Recognition of an FDX-ACB domain by a nanobody

The surface covered by the binder was one face of a target helix, together with neighboring loop residues. It mixed aliphatic side chains with acidic, basic and neutral polar ones. The target was an FDX-ACB domain-containing protein from Candidatus Nomurabacteria, possibly a single domain of it, and the binder was a 126-residue nanobody.

Target sequence: MNSENKKFKMWSLFPFITRDVAVWVPEGVLSSEVLKIIKENAGNLVIRGPELFDEFKKDGQISYAFRLVFQSFERTLTDEEINVIMTKITNKIKDKNGWQVR

Starting nanobody sequence: EVQLVESGGGLVQAGDSLRLSCTASGRTSRINIMAWFRQAPGKEREFVSVILTREGITDYADSVRGRFSISADSAKNTVYLQMNSLKPEDTAVYYCAVPDRGSSGSHEDESNYDHWGQGTQVTVSS

Backbone model:
Amino acid sequence: MNSENKKFKMWSLFPFITRDVAVWVPEGVLSSEVLKIIKENAGNLVIRGPELFDEFKKDGQISYAFRLVFQSFERTLTDEEINVIMTKITNKIKDKNGWQVR
Amino acid sequence: EVQLVESGGGLVQAGDSLRLSCTASGRTSRINIMAWFRQAPGKEREFVSVILTREGITDYADSVRGRFSISADSAKNTVYLQMNSLKPEDTAVYYCAVPDRGSSGSHEDESNYDHWGQGTQVTVSS
């Protein structure tokens, strides 16, 4: 029994890193289709998202924009590590006919 | 310093499989990103695959996706490239590479990697 009792214990919460991805798609493509690809490729470092935060139509196409929040409970993540994940995501998006990373 | 040694290359026939290894030694505690590149005769060195060794997150060049598989054994400081359904166009010297510092570029760009192995030759005959 500590005489100092219930002191707040600092648990290690490493910084969050936020990244956005925006995609042009043909009319008729639902945001859920884009979200599915992002979610399948984002991996276990994502603690929030992908979340749709913007949607607009221009020149016969629709733009969807998603936000992801990354964090590790064990260490500070580097930009290079997150860039591997984001490049994987954008490459999968580019594989779709008529889809284009903005 | 970090030293990288590739092994497992050889001469095989089209359709065969081959497994390459890359073992890191030296100051390895900060290494999480490990990549394979290859260089065919007369061509630029090109990206093949990458792994985040702690997370197991991987990516592949389109030309090898579905045929090659990258994995890691952190206890041995080793990554593997399992190459299945090999084709003559897979003939190349295969290199492993790690970045050293704060690059903001694509993992597919060789200029973002600071430490390279000497390479291992893979030859696929028809």

Residues are numbered sequentially along each chain, without an antibody numbering scheme. Every structure and every effect on binding described here came from computation, and none was measured.

At the start, the nanobody's CDR1 and CDR2 lay across target residues E80, E81, V84, I85 and K88, with CDR2 also reaching L45 and R75. CDR3 followed the helix from target E80 to N91. All edits were to the nanobody, and each mutant was made from and compared with the baseline, the best design up to that point.

1. P99V/N112M replaced two CDR3 residues, neither of which had a steady contact with the target. The pair was predicted to stabilize the complex and became the baseline. M112 now lay against target E80, while V99 made no steady contact, and the backbone hydrogen bonds from binder G102 to target E80 and binder S104 to target N83 disappeared. Methionine may have helped by covering the glutamate's aliphatic stem, but this mutant could not separate the two edits.

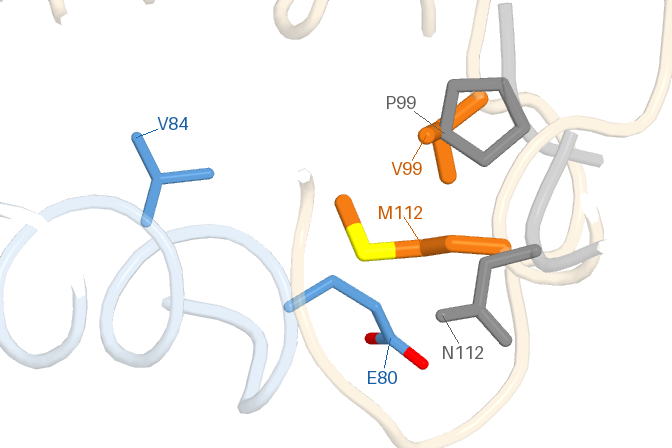
P99V/N112M near target E80 and V84, with old side chains in gray, new ones in orange and target residues in blue. Throughout, dashed lines are the polar contacts of just the one model drawn; a bond that most other predictions lack is treated as absent in the text.

2. E108H/Y113W also altered CDR3, where E108 had hydrogen-bonded to target N91 and Y113 had no lasting contact. This mutant was a poorer predicted binder and was dropped. Neither new residue engaged the target steadily, although binder V50 gained contact with target V84. The lost hydrogen bond was a plausible cause, but the tryptophan may also have contributed.

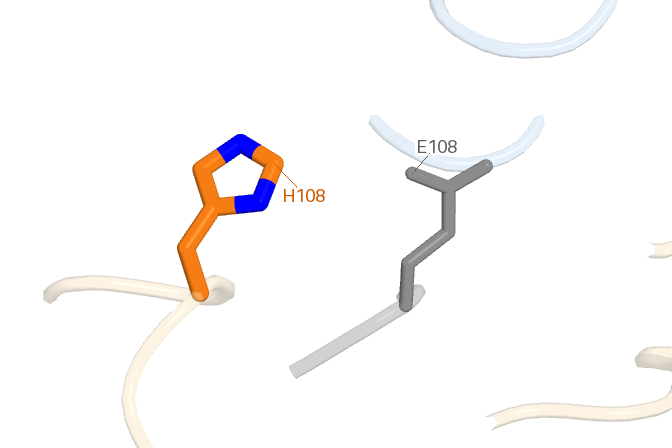
E108H, with the old binder laid onto the new pose and no target residue near enough to draw.

3. I57D put a carboxylate in place of a CDR2 isoleucine that rested on target I85. Predicted binding was essentially unchanged, so the baseline stayed. D57 touched target G43 and I85 and hydrogen-bonded to the backbone of N44, while the backbone of binder E55 also bonded to target N44. These polar gains may have offset the cost of placing a charge beside I85.

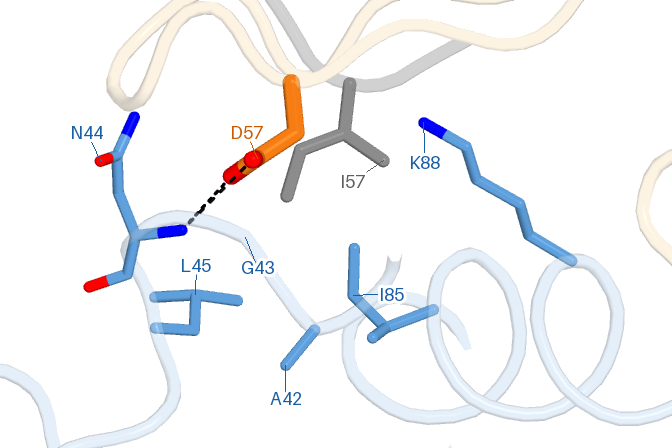
I57D among target A42, G43, N44, L45, I85 and K88.

4. L52W enlarged the CDR2 leucine that sat against target E81, V84 and I85. The edit was predicted to destabilize the complex greatly and was discarded. No reliable binding arrangement emerged, probably because the rigid indole was too large for the space leucine had filled.

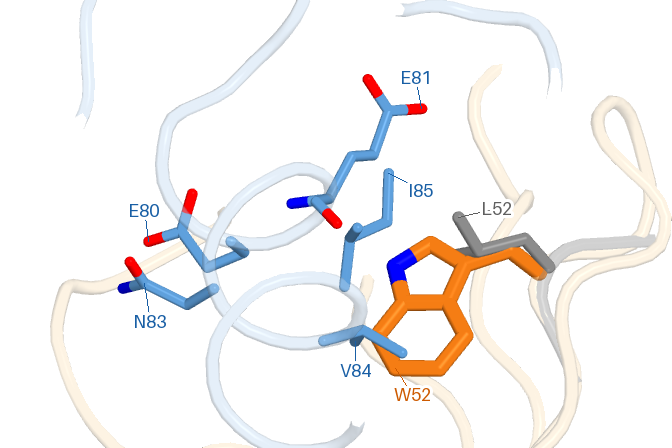
L52W laid onto the baseline pose beside target E80, E81, N83, V84 and I85.

5. D59W replaced a CDR2 aspartate that lay along target K88 and hydrogen-bonded to N91. The result was a much poorer predicted binder, and D59 was retained. The nanobody adopted a different pose, with W59 against target S12, F16 and Q71 and hydrogen-bonded to the backbone of F14. A bulky aromatic apparently could not stand in for a small acid beside the lysine and asparagine.

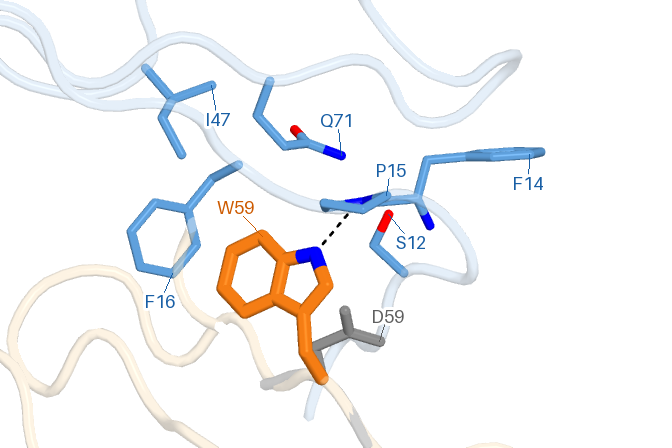
D59W near target S12, F14, P15, F16, I47 and Q71, with the old binder laid onto the new pose.

6. G105Q added a side chain to a CDR3 glycine that only grazed target N83. It left predicted stability about the same and was not adopted. Q105 hydrogen-bonded to target N83 through its backbone, an interaction that required no glutamine side chain.

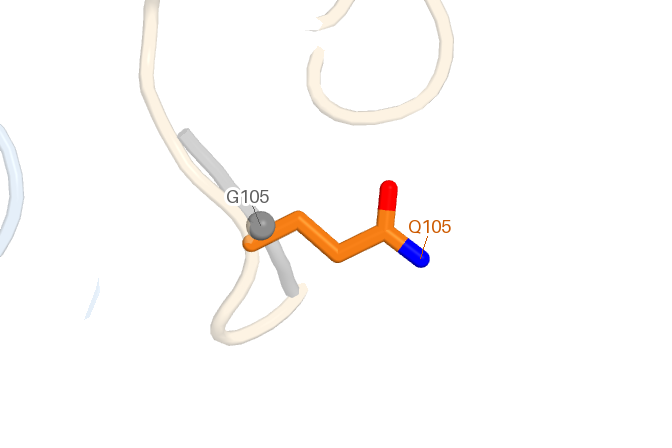
G105Q, with no target residue close enough to be shown.

7. I33V/S103N shortened a CDR1 isoleucine touching target E80, E81 and V84, and exchanged a CDR3 serine whose backbone bonded to target E80. The mutant was neither a better nor a poorer predicted binder, and the baseline stood. V33 lost target E80 but kept E81 and V84, N103 preserved the backbone bond, and binder V50 gained contact with target V84. Both edits seemed conservative enough to preserve the main interactions.

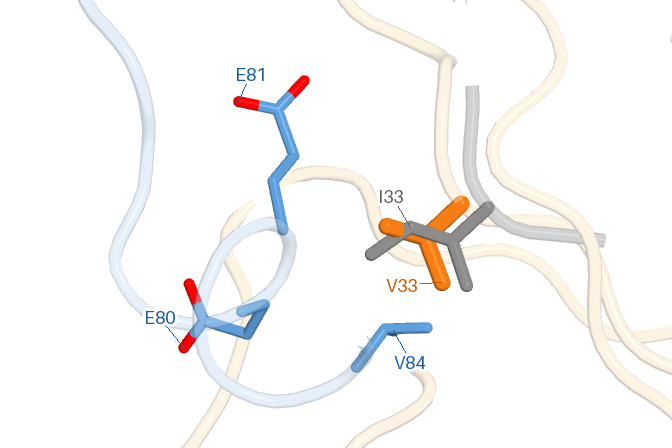
I33V beside target E80, E81 and V84.

8. S104G removed the side chain of a CDR3 serine that made only glancing contact with target E80. This edit was predicted to stabilize the complex and was carried forward. The backbone of G104 hydrogen-bonded to target E80. Glycine permits backbone angles that other residues disfavor, which may have let the loop turn toward the carboxylate.

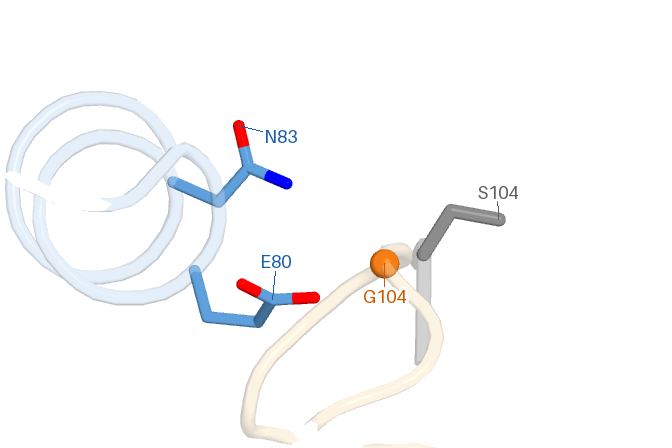
S104G next to target E80 and N83.

9. M112N restored the original asparagine in place of the methionine lying against target E80. The reversion gave a poorer predicted binder, so M112 stayed. N112 scarcely reached target E80, and binder I33 lost contact with target V84. Framework D62 and R65 also moved away from the like-charged target D95 and K92, evidently without making up the loss. This single edit showed that methionine contributed in its own right, probably through its longer, nonpolar reach.

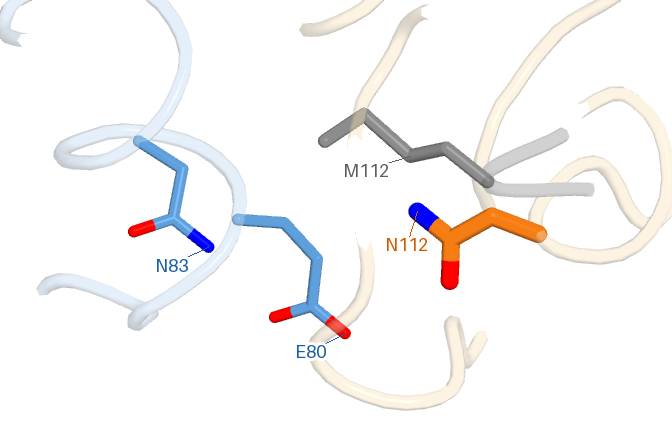
M112N beside target E80 and N83.

10. L52T/D59Y changed both the leucine against target E81, V84 and I85 and the aspartate against target K88. Together the edits were predicted to destabilize the complex severely, and neither was kept. The model could not place the nanobody with confidence. Reduced nonpolar surface at binder position 52, aromatic bulk at 59, or both could have been responsible.

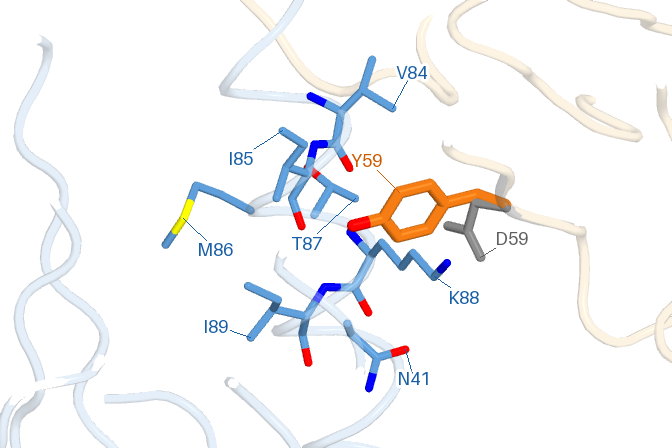
D59Y laid onto the baseline pose near target N41, V84, I85, M86, T87, K88 and I89.

11. N32G removed the CDR1 amide that hydrogen-bonded to target E81. A much poorer predicted binder resulted, and the edit was rejected. G32 had no steady contact. Binder R54 formed a salt bridge with target E81, but binder E55 also came near that carboxylate, a likely repulsion. The asparagine had probably both satisfied E81 and helped hold the neighboring loops in position.

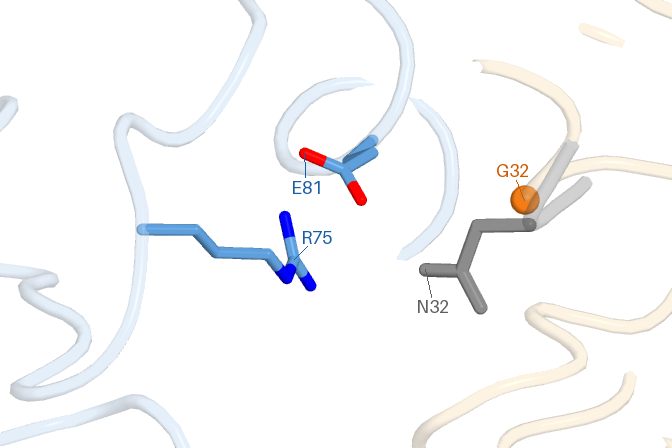
N32G near target R75 and E81.

12. L52V trimmed the leucine spanning target E81, V84 and I85 while keeping it aliphatic. The complex was predicted to be destabilized, and leucine remained. V52 still touched target E81 and V84 but no longer I85. Given the tryptophan result, this site appeared to demand a particular size as well as hydrophobicity.

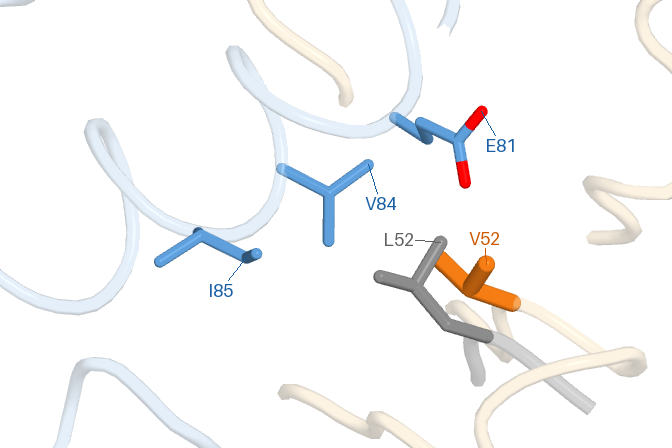
L52V against target E81, V84 and I85.

13. V50T swapped a methyl for a hydroxyl in a CDR2 valine that just brushed target V84. The mutant was a far poorer predicted binder and was set aside. It yielded no dependable pose. So light a contact did not explain so large an effect, although a hydroxyl may have been costly in nonpolar surroundings.

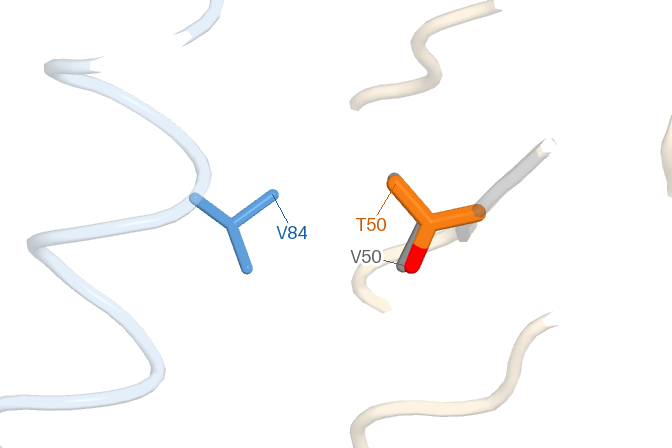
V50T laid onto the baseline pose beside target V84.

14. I33K introduced a positive charge at the isoleucine touching target E80, E81 and V84. It was predicted to destabilize the complex greatly, and I33 was kept. No convincing pose was found, despite the nearby target glutamates. Since valine had been tolerated in mutant 7, the position probably needed a compact nonpolar group against V84 more than a complementary charge.

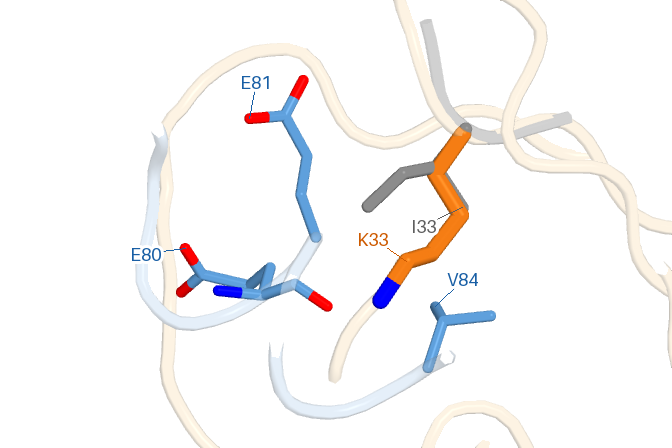
I33K laid onto the baseline pose near target E80, E81 and V84.

15. E55R reversed the charge of a CDR2 glutamate that leaned on target L45 and formed a salt bridge with R75. This made a much poorer predicted binder, and the baseline was unchanged. The nanobody had no well-defined placement. The edit would have traded the salt bridge for repulsion, with binder R54 already close to the same target arginine.

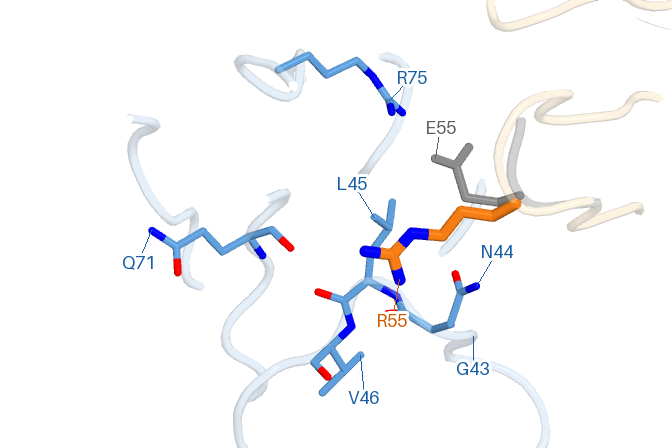
E55R laid onto the baseline pose among target G43, N44, L45, V46, Q71 and R75.

16. L52N/G105S replaced the leucine against target E81, V84 and I85, along with the glycine whose backbone by now bonded to target N83. Strong destabilization was predicted, and both edits were discarded. The binding geometry could not be established. Because binder position 105 had earlier accepted glutamine, a polar amide against target V84 and I85 was the likelier cause, though it was not tested alone.

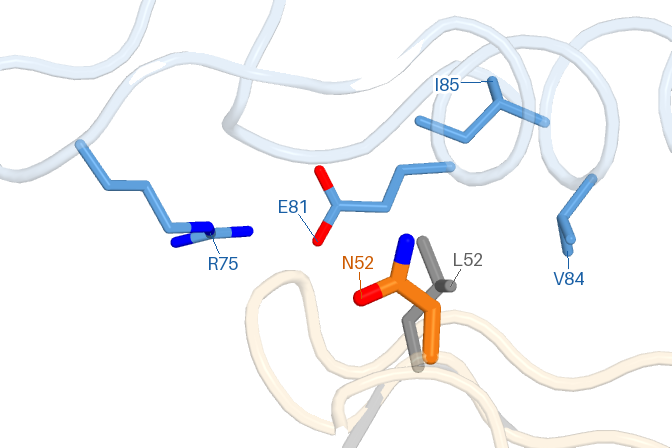
L52N laid onto the baseline pose near target R75, E81, V84 and I85.

17. V50M lengthened the valine at the fringe of target V84. The mutant was a poorer predicted binder and went no further. M50 made fuller contact with target V84, but binder V99 lost its baseline contact with target E80, and binder G105 lost its backbone bond to target N83. The extra bulk may have displaced CDR3.

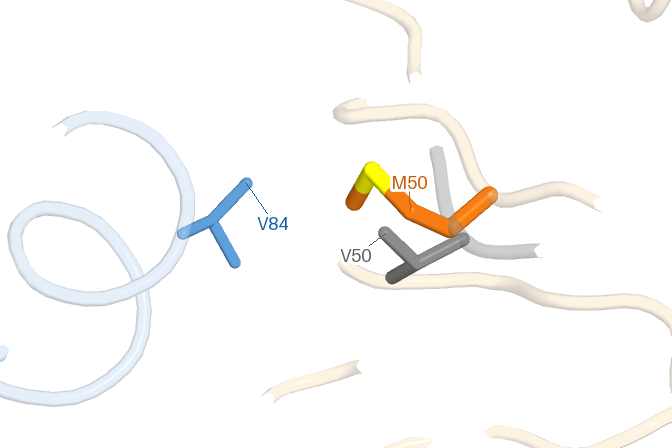
V50M next to target V84.

18. H107P replaced a CDR3 histidine that rested on target V84 and T87. The edit was predicted to stabilize the complex and entered the baseline. P107 kept those contacts and added target N83, while binder V50 settled against target V84 and binder E108 against target T87. The compact ring probably fitted the helix surface more closely and may have stiffened the loop.

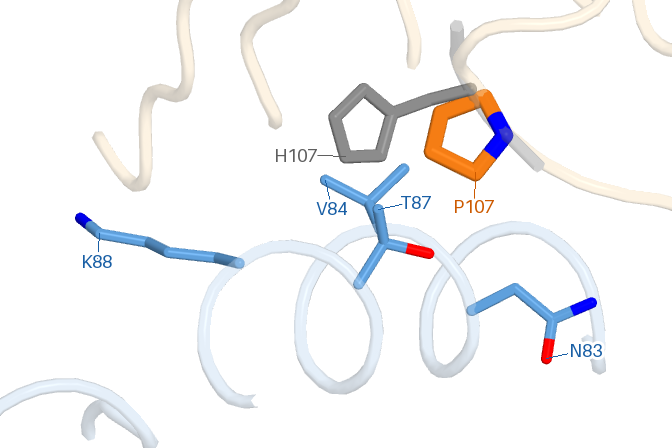
H107P beside target N83, V84, T87 and K88.

19. P107R put a long, charged side chain in place of the proline touching target N83, V84 and T87. It was a poorer predicted binder, and proline was retained. R107 touched only target T87. The hydrogen bond from binder D59 to target N91 was lost, as were the contacts of binder V99 with target E80 and binder E108 with target T87. This wider loosening supported the idea that proline helped seat the loop.

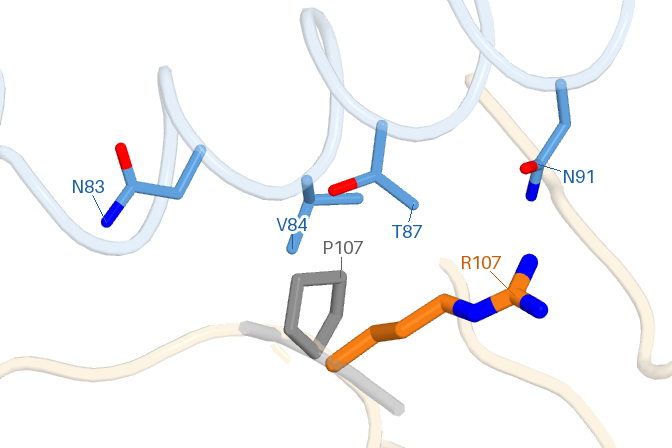
P107R near target N83, V84, T87 and N91.

The best design overall was mutant 18, carrying P99V/S104G/H107P/N112M, all in CDR3. It was a far better predicted binder than the starting nanobody, and its interface was modelled with confidence.

Final nanobody sequence: EVQLVESGGGLVQAGDSLRLSCTASGRTSRINIMAWFRQAPGKEREFVSVILTREGITDYADSVRGRFSISADSAKNTVYLQMNSLKPEDTAVYYCAVVDRGSGGSPEDESMYDHWGQGTQVTVSS

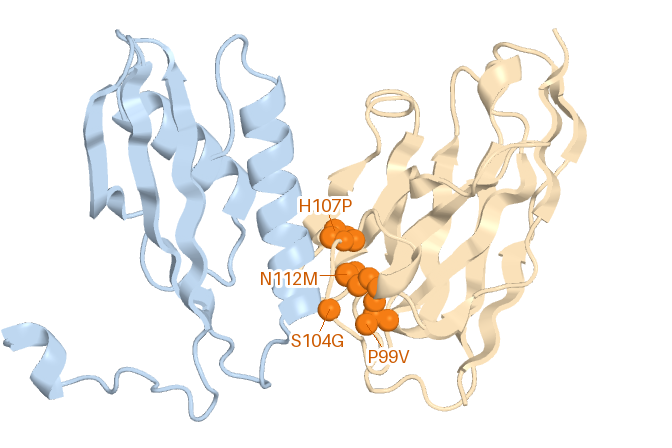
The whole final complex, with the target in pale blue, the nanobody in pale orange and side chains differing from the start as orange spheres.

Against this target, the predictions favored closely fitted aliphatic side chains around target V84 and I85: leucine at binder position 52, valine at 50, and isoleucine or perhaps valine at 33. Around them, they favored polar partners: an amide at binder 32 for target E81, an acid at 55 for R75, a small acid at 59 beside K88 and N91, and probably glutamate at 108 for N91.

In CDR3, the predictions favored glycine at 104, with its backbone bonded to target E80, methionine at 112 against the same glutamate, and proline at 107 on target N83, V84 and T87. Binder V99 also touched target E80 in the final model, but its own contribution was never isolated. Binder positions 57, 103 and 105 tolerated the polar replacements tried in otherwise conservative mutants.

The changes to avoid, by the same predictions, were added bulk at binder 50, 52 or 59, a shorter side chain at 52, polar or charged groups facing target V84, removal of the amide at 32, and positive charge at 55 or 107. A new contact alone did not ensure a better predicted binder, especially when neighboring interactions were lost in making it.